# Editing a nanobody against an Enterococcus tetraphosphatase

The starting design is a 118-residue nanobody that reaches with its CDR3 into the symmetrical bis(5'-nucleosyl)-tetraphosphatase of Enterococcus, flanked by CDR1, CDR2 and part of the framework. All structures and changes in binding here are computed, not measured.

Target sequence: MYKPVTPILTNDLVKDVQVYLGKEFKPVATHSEEVAECAAMLAVRFNANEEIARQAGLLHDISVIVPNKEKIQLAEQLGISICEEERQIPMLSHQKLSRYMAKELFQIADDSVLSAIECHTTLKGQASQMNHIIFLADKIKWDQGGEPPYLTELLAALDCSLEVASLVYIKYLLAHDILVVHPWLKEAQLVLTERLAYLE

Starting nanobody: QVQLQESGGGLVQPGGSLRLSCIASGRIYSNYTIGWFRQVPGKERTFVSGIRLITDSTYYVNSVKGRFTISRDRAKNTVYLQMNSLKPEDTAVYYCAAFSSSDLYGYWGQGTQVTVSS

Predicted starting complex, target first:
Amino acid sequence: MYKPVTPILTNDLVKDVQVYLGKEFKPVATHSEEVAECAAMLAVRFNANEEIARQAGLLHDISVIVPNKEKIQLAEQLGISICEEERQIPMLSHQKLSRYMAKELFQIADDSVLSAIECHTTLKGQASQMNHIIFLADKIKWDQGGEPPYLTELLAALDCSLEVASLVYIKYLLAHDILVVHPWLKEAQLVLTERLAYLE
Amino acid sequence: QVQLQESGGGLVQPGGSLRLSCIASGRIYSNYTIGWFRQVPGKERTFVSGIRLITDSTYYVNSVKGRFTISRDRAKNTVYLQMNSLKPEDTAVYYCAAFSSSDLYGYWGQGTQVTVSS
Repeated sequence: MYKPVTPILTNDLVKDVQVYLGKEFKPVATHSEEVAECAAMLAVRFNANEEIARQAGLLHDISVIVPNKEKIQLAEQLGISICEEERQIPMLSHQKLSRYMAKELFQIADDSVLSAIECHTTLKGQASQMNHIIFLADKIKWDQGGEPPYLTELLAALDCSLEVASLVYIKYLLAHDILVVHPWLKEAQLVLTERLAYLE
Repeated sequence: QVQLQESGGGLVQPGGSLRLSCIASGRIYSNYTIGWFRQVPGKERTFVSGIRLITDSTYYVNSVKGRFTISRDRAKNTVYLQMNSLKPEDTAVYYCAAFSSSDLYGYWGQGTQVTVSS
């Protein structure tokens, strides 16, 4: 049975995450720091809590230490719901496992942080402002190197709102090169399309 | 940007074997998974197997465990899918993809046809 290592916690979350991920996952730690800073800047811009955004960004990929072949079994042992798309591509369960690890291992009590981590890859139908901020920061500071192909359109849409930017990204993804249509992503697409239809 | 080229598809009888190759070029980041998906006409592409480049850890969907083996040659930036004990149900276009944990966006090859027929 796989069991994630318990982190050594200090009053410096950035260093705690760096130590926890270690040398093997240093690129993920760097990505998480970039997402945290981008999320903090978006939070300031949209009058949201900067520190909640930083914490969610720092922890959003913490479950990378769980091997993909162990993710589904671990999630089920922990009572975490897993959909068929996540069974087929266990990597997609990382957002739910990262929420669990943030709460139980990193002792995060704030539901706004945890909620944003849980849907940071896929968003969801009933998304909060902080959910959008972390979702978008993760797409802006993506972990694939170079400039994301959707970046210019996404940044332009941010001049309108977080919701418009999220929908622009989702539409781009559905029209290009998506790995799988996760049910939460589909729900987000439908809800945002309905909510934004009267603006165009 | 990473670019992917598949090869090795073809026609084979049930019980036979094929080895697919996926050559990766361009920017290859250590946080990628390179994997295989397959698509039957009229249906969505479905995941088959993947290898995470950071750890070389592998994953297989249940329907191919024990029959398919994913591996890679680091020097050639090539990922292989050895397909043994092939069944008619394995007939599909096989796509190589590169993707990370942070996004549902993937880079795709052009696909290679695998046909298992007597």

Numbering runs sequentially along each chain rather than following an antibody scheme. In CDR3, S100 and S102 hydrogen-bond to the target's acidic D143, S102 also reaches its D61, and L104 nestles among its L92, T121, L173 and L185. The binder's F37, F47 and F99 cover a largely hydrophobic patch around target I89, M91 and L179. CDR1 lies along the target's D143–G145 loop, while CDR2 meets its E24 and F25 on one side and K69 and P90 on the other.

## Round 1: Y107E

Y107E is classed as strongly affinity-reducing in the prediction. Y107, in CDR3, only grazes target W142 and Q144, yet with glutamate there the nanobody has no reliable pose. So light a contact does not explain the loss, though the ring may support the loop, or the charge may be unwelcome near target D143.

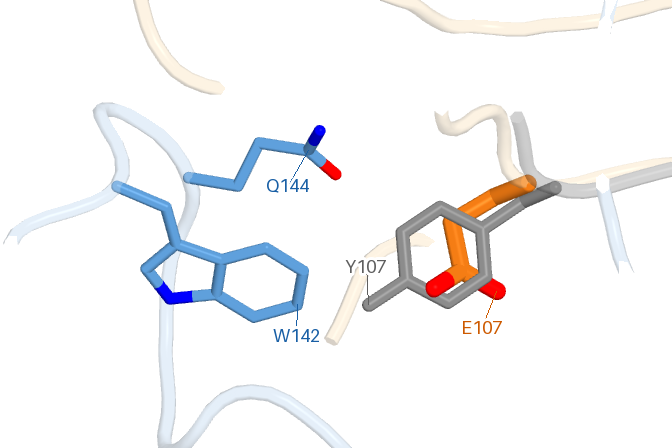
Y107E beside target W142 and Q144, with the old side chain in gray, the new one in orange and target residues in blue. These views use one predicted model apiece and draw its polar contacts as dashes; some don't hold up in repeat predictions, and the text doesn't count them.

## Round 2: I54L

If the binder takes on I54L, its engagement with the target will likely be greatly enhanced. This CDR2 position leans on target F25 before and after, and the binder's N31 actually loses a hydrogen bond to target D143. The contacts do not account for the gain; perhaps leucine, branching farther from the backbone, fits the ring more comfortably. I54L joins the running best.

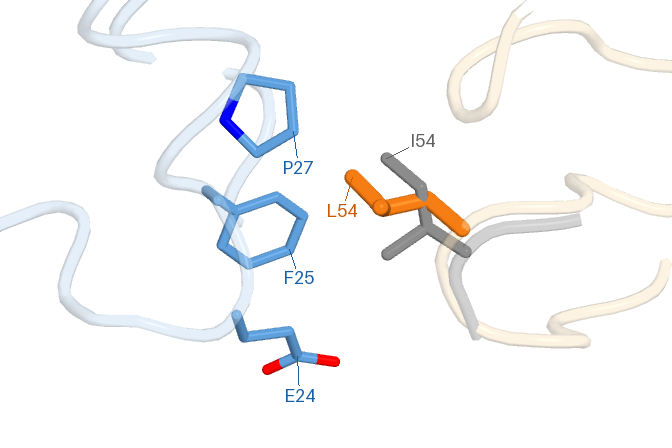
I54L with target E24, F25 and P27.

## Round 3: S101R

S101R pushes predicted binding sharply downward and is set aside. Serine rests against target M91, whereas arginine extends to target V28 and V64 and forms salt bridges with D61 and D143. Meanwhile the binder's Y29 shifts from target D143 to G145. The charge pairing looks attractive, but in this setting it may not repay the cost of accommodating a long side chain.

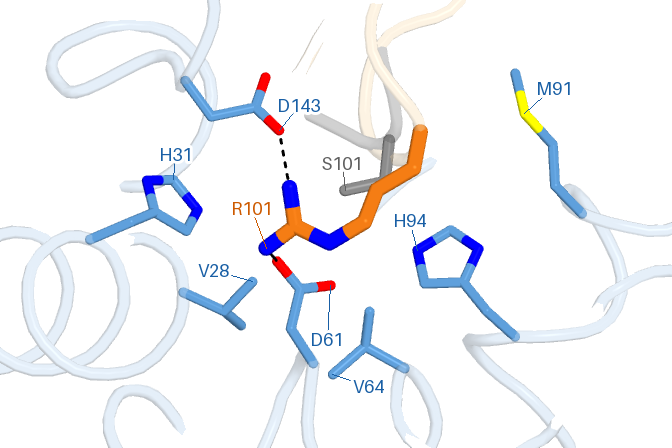
S101R amid target V28, D61, V64, M91 and D143.

## Round 4: R52E

Under R52E, modelled binding is worse, so the running best stands. R52 in CDR2 sits near the like charge of target K71, and glutamate removes that repulsion while hydrogen-bonding to target N68. However, the binder's T55 loses touch with target E24, and Y29 again leaves D143. Those shifts may outweigh the local benefit.

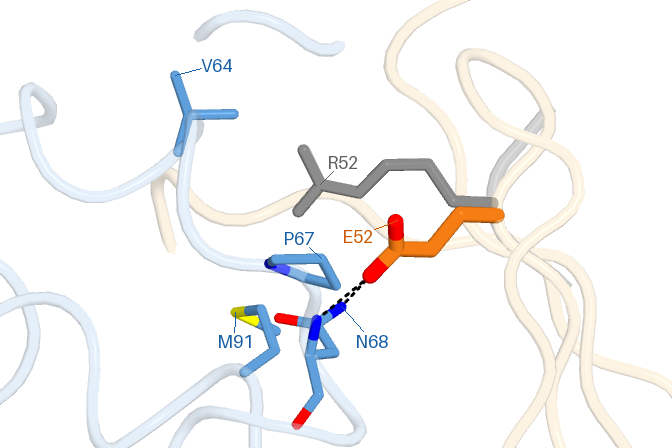
R52E near target V64, P67, N68 and M91.

## Round 5: S100D

The S100D variant looks, by computation, like a far worse binder than the running best. The serine hydrogen-bonds to target D143, and the variant finds no convincing pose. Replacing a hydroxyl with a carboxylate beside another carboxylate probably turns attraction into repulsion.

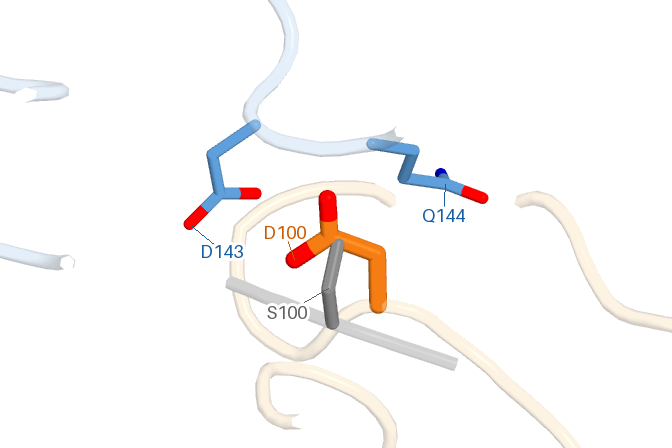
S100D next to target D143 and Q144.

## Round 6: Y32D+S100T

Introduced into the running best, Y32D+S100T produces a large predicted loss in binding. Threonine keeps the hydrogen bond to target D143 and adds some packing. In CDR1, aspartate hardly reaches target Q144, where the tyrosine lay, and Y29 loses its bond to the backbone of D143. The missing ring and the acid near D143 are plausible causes, but the edits cannot be separated.

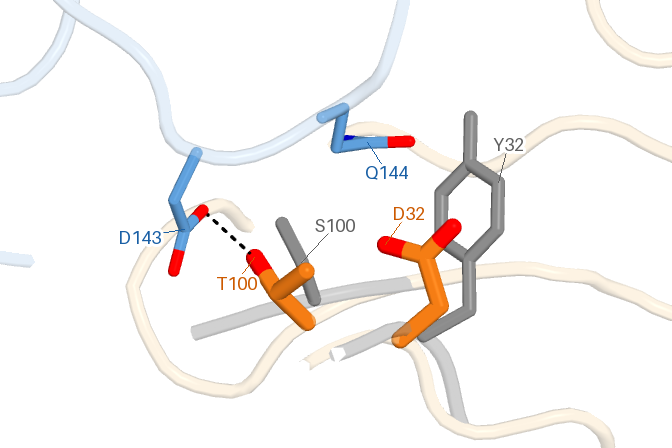
Y32D and S100T with target D143 and Q144.

## Round 7: F99V

For F99V, the computed verdict is a severe reduction in affinity. F99, at the start of CDR3, lies against target M91 and L179, and with valine the complex cannot be placed with confidence. Valine is hydrophobic too, but presumably too short to fill that space.

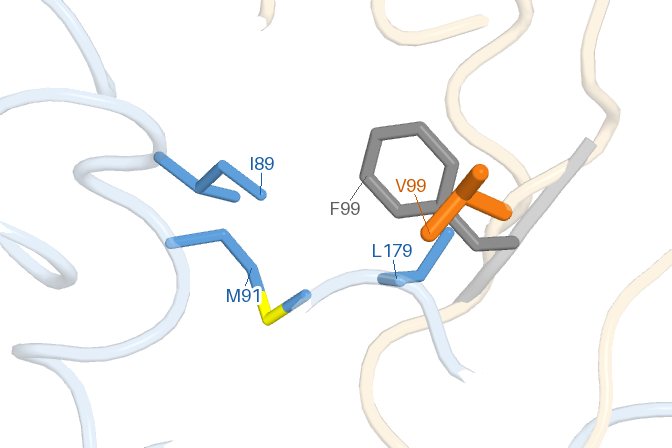
F99V laid onto the earlier design's pose, with target I89, M91 and L179.

## Round 8: S100R+D103V

With S100R+D103V, the binder is expected to engage the target far more weakly, and no dependable pose emerges. Arginine replaces the hydroxyl that bonds to target D143, while valine replaces an aspartate only loosely touching target K139, W142, Q144, Y150 and Y169. Crowding at position 100 is conceivable, but either edit could be responsible.

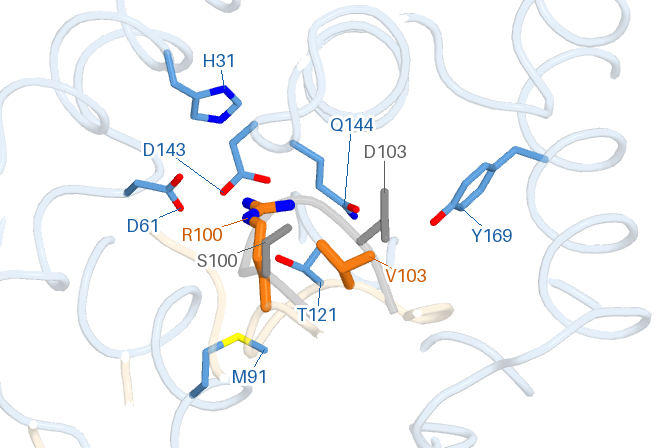
S100R and D103V laid onto the earlier design's pose, near target D61, D143, Q144 and Y169.

## Round 9: Y32W+Y107D

Y32W+Y107D drives predicted binding steeply down. Tryptophan covers target Q144 as tyrosine did, and position 107 remains marginal. CDR1 rearranges around target D143, and the framework's W108 loses its hydrogen bond to the backbone of target D177. The result echoes round 1 in putting an acid at 107, although tryptophan may share the blame.

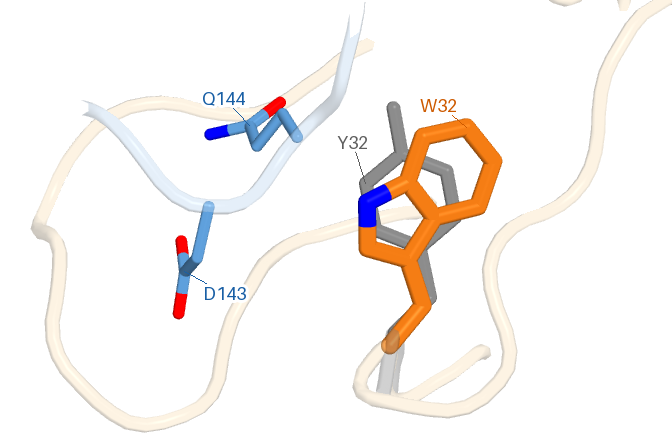
Y32W against target D143 and Q144.

## Round 10: Y59S+L104S

Under Y59S+L104S, computed binding is much worse, with no settled pose. Y59 in CDR2 rests on target K69 and P90. L104 fills the hydrophobic recess around target L92, L173 and L185, and its backbone bonds to that of target L179. Serine could preserve a backbone bond but offers little packing at either site; which loss matters more is unresolved.

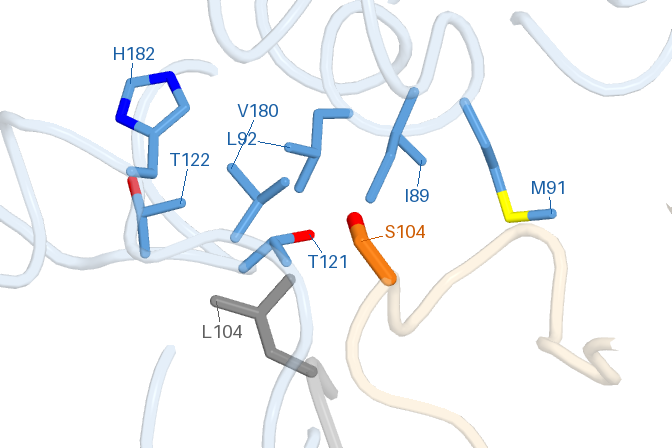
L104S among target I89, M91, L92, T121 and V180.

## Round 11: R27L

The R27L variant is predicted to be a worse binder than the running best. This CDR1 arginine just brushes the target's Q144–G146 stretch, and leucine makes no lasting contact. The binder's Y29 picks up target P27, but W108 loses its bond to target D177. Any effect is probably indirect, through loop shape or overall charge.

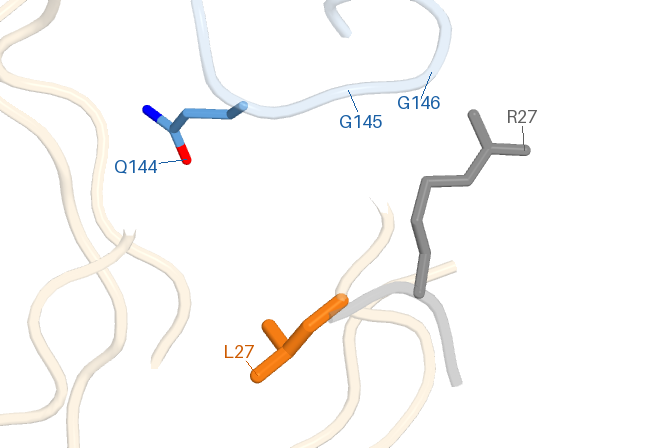
R27L near target Q144, G145 and G146.

## Round 12: D103T

Introduced into the running best, D103T yields a predicted gain in binding and is kept alongside I54L. The aspartate hydrogen-bonded to target Y150 and Y169 in the starting design, but by now only skims them. Threonine packs against target W142, and the binder's Y29 moves from target D143 to G145 and G146. A small neutral side chain plausibly suits these aromatic surroundings better than a poorly paired charge.

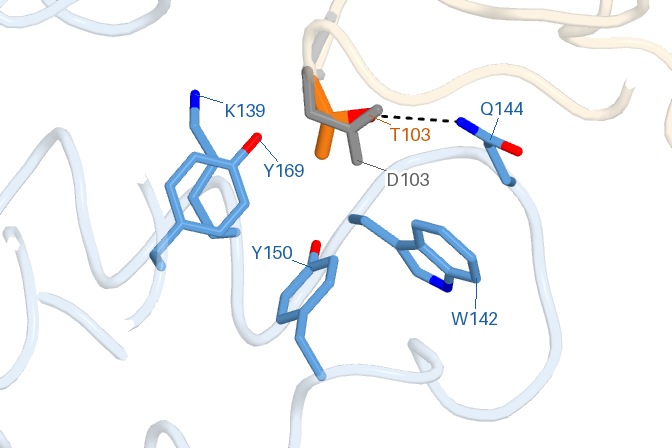
D103T with target K139, W142, Y150 and Y169.

## Round 13: R52E+S101R

R52E+S101R comes out as affinity-enhancing in the model, and both edits are carried forward. R52 was barely in reach of target V64, whereas E52 hydrogen-bonds to target N68. R101 keeps the serine's packing on target M91 and H94, extends to V64 and forms a salt bridge with D61. The binder's T103 gains a hydrogen bond to target Y169, although L104 loses contact with target T121 and L173.

Each edit alone was predicted to hurt. Together they move a positive charge from CDR2 toward the target's acids, and may avoid having two arginines near target V64. But D103T has also arrived since those rounds, so the pairing may not be the whole explanation.

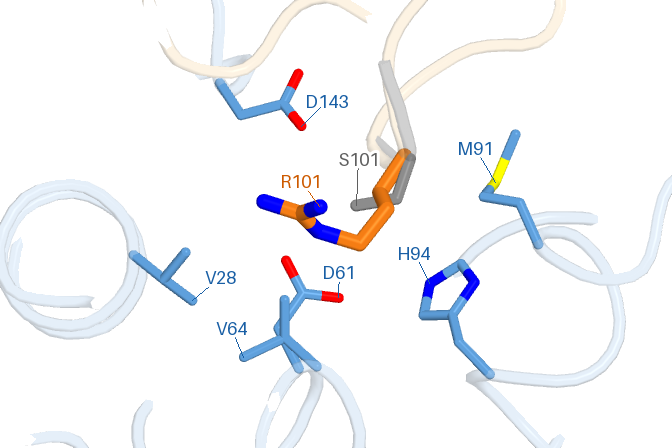
S101R with target D61, V64, M91, H94 and D143.

## Round 14: L54F

If the binder adopts L54F, its engagement will likely be badly impaired. Leucine now sits against target F25 and P27. Phenylalanine keeps P27 but trades F25 for E24, which the binder's T55 loses. Although L104 gains packing on target T121 and L185, the ring seems too bulky for leucine's niche.

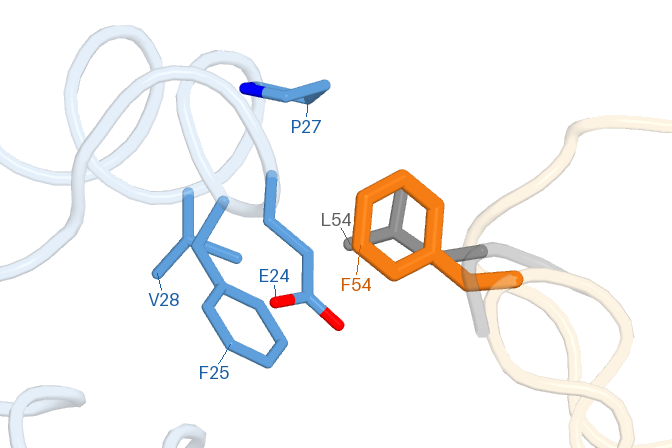
L54F beside target E24, F25, P27 and V28.

## Round 15: S100Y

S100Y sends predicted binding far downward. Serine hydrogen-bonds to target D143 and Q144, while tyrosine merely lies against D143. The binder's N31 also loses D143, and L54 slips off target P27. New bonds from Y32 and Y59 to the target backbone apparently do not compensate for disturbing this tight polar site.

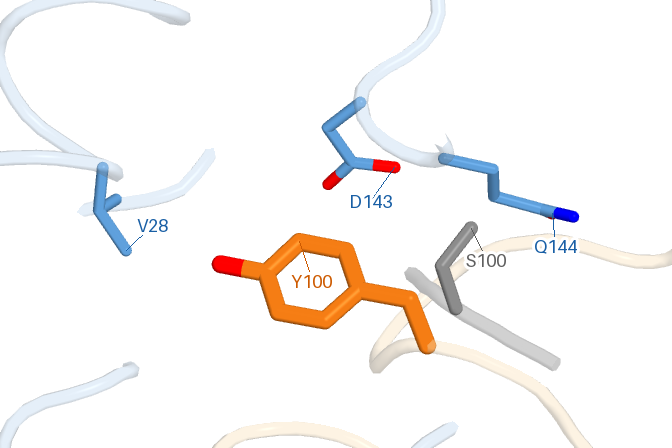
S100Y with target V28, D143 and Q144.

## The resulting design

The best design overall carries R52E+I54L+S101R+D103T. It is predicted to bind far better than the start, with a confidently modelled interface.

Final nanobody: QVQLQESGGGLVQPGGSLRLSCIASGRIYSNYTIGWFRQVPGKERTFVSGIELLTDSTYYVNSVKGRFTISRDRAKNTVYLQMNSLKPEDTAVYYCAAFSRSTLYGYWGQGTQVTVSS

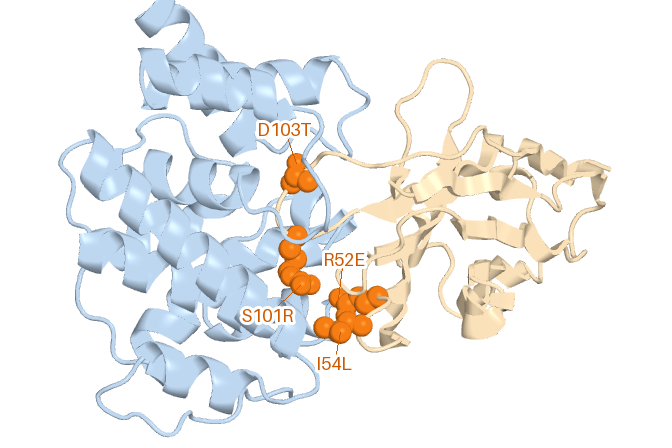
The whole final complex, with the target in pale blue, the binder in pale orange and side chains that differ from the start as orange spheres.

## What this target wants

The predictions favor a CDR3 that combines hydrophobic anchors with compact polar side chains. F99 supplies bulk against target M91 and L179, supported by framework F37 and F47. Serine is preferred at 100, beside target D143 and Q144, and neutral threonine at 103, against target W142 and Y169. The unedited S102 bonds to target H31, D138 and D143. L104 and Y59 appear worth retaining, though they were only changed together.

In CDR2, the models prefer leucine at 54 for target F25 and P27, over both isoleucine and phenylalanine. Arginine at 101, facing target D61, is favored only in the company of E52 and T103.

The predictions argue against shrinking the anchors, placing an acid or a bulky residue at 100, putting an acid at 107, or swapping R27 for leucine. Even positions that hardly touch this target can matter, and an added salt bridge or hydrogen bond does not by itself improve predicted binding.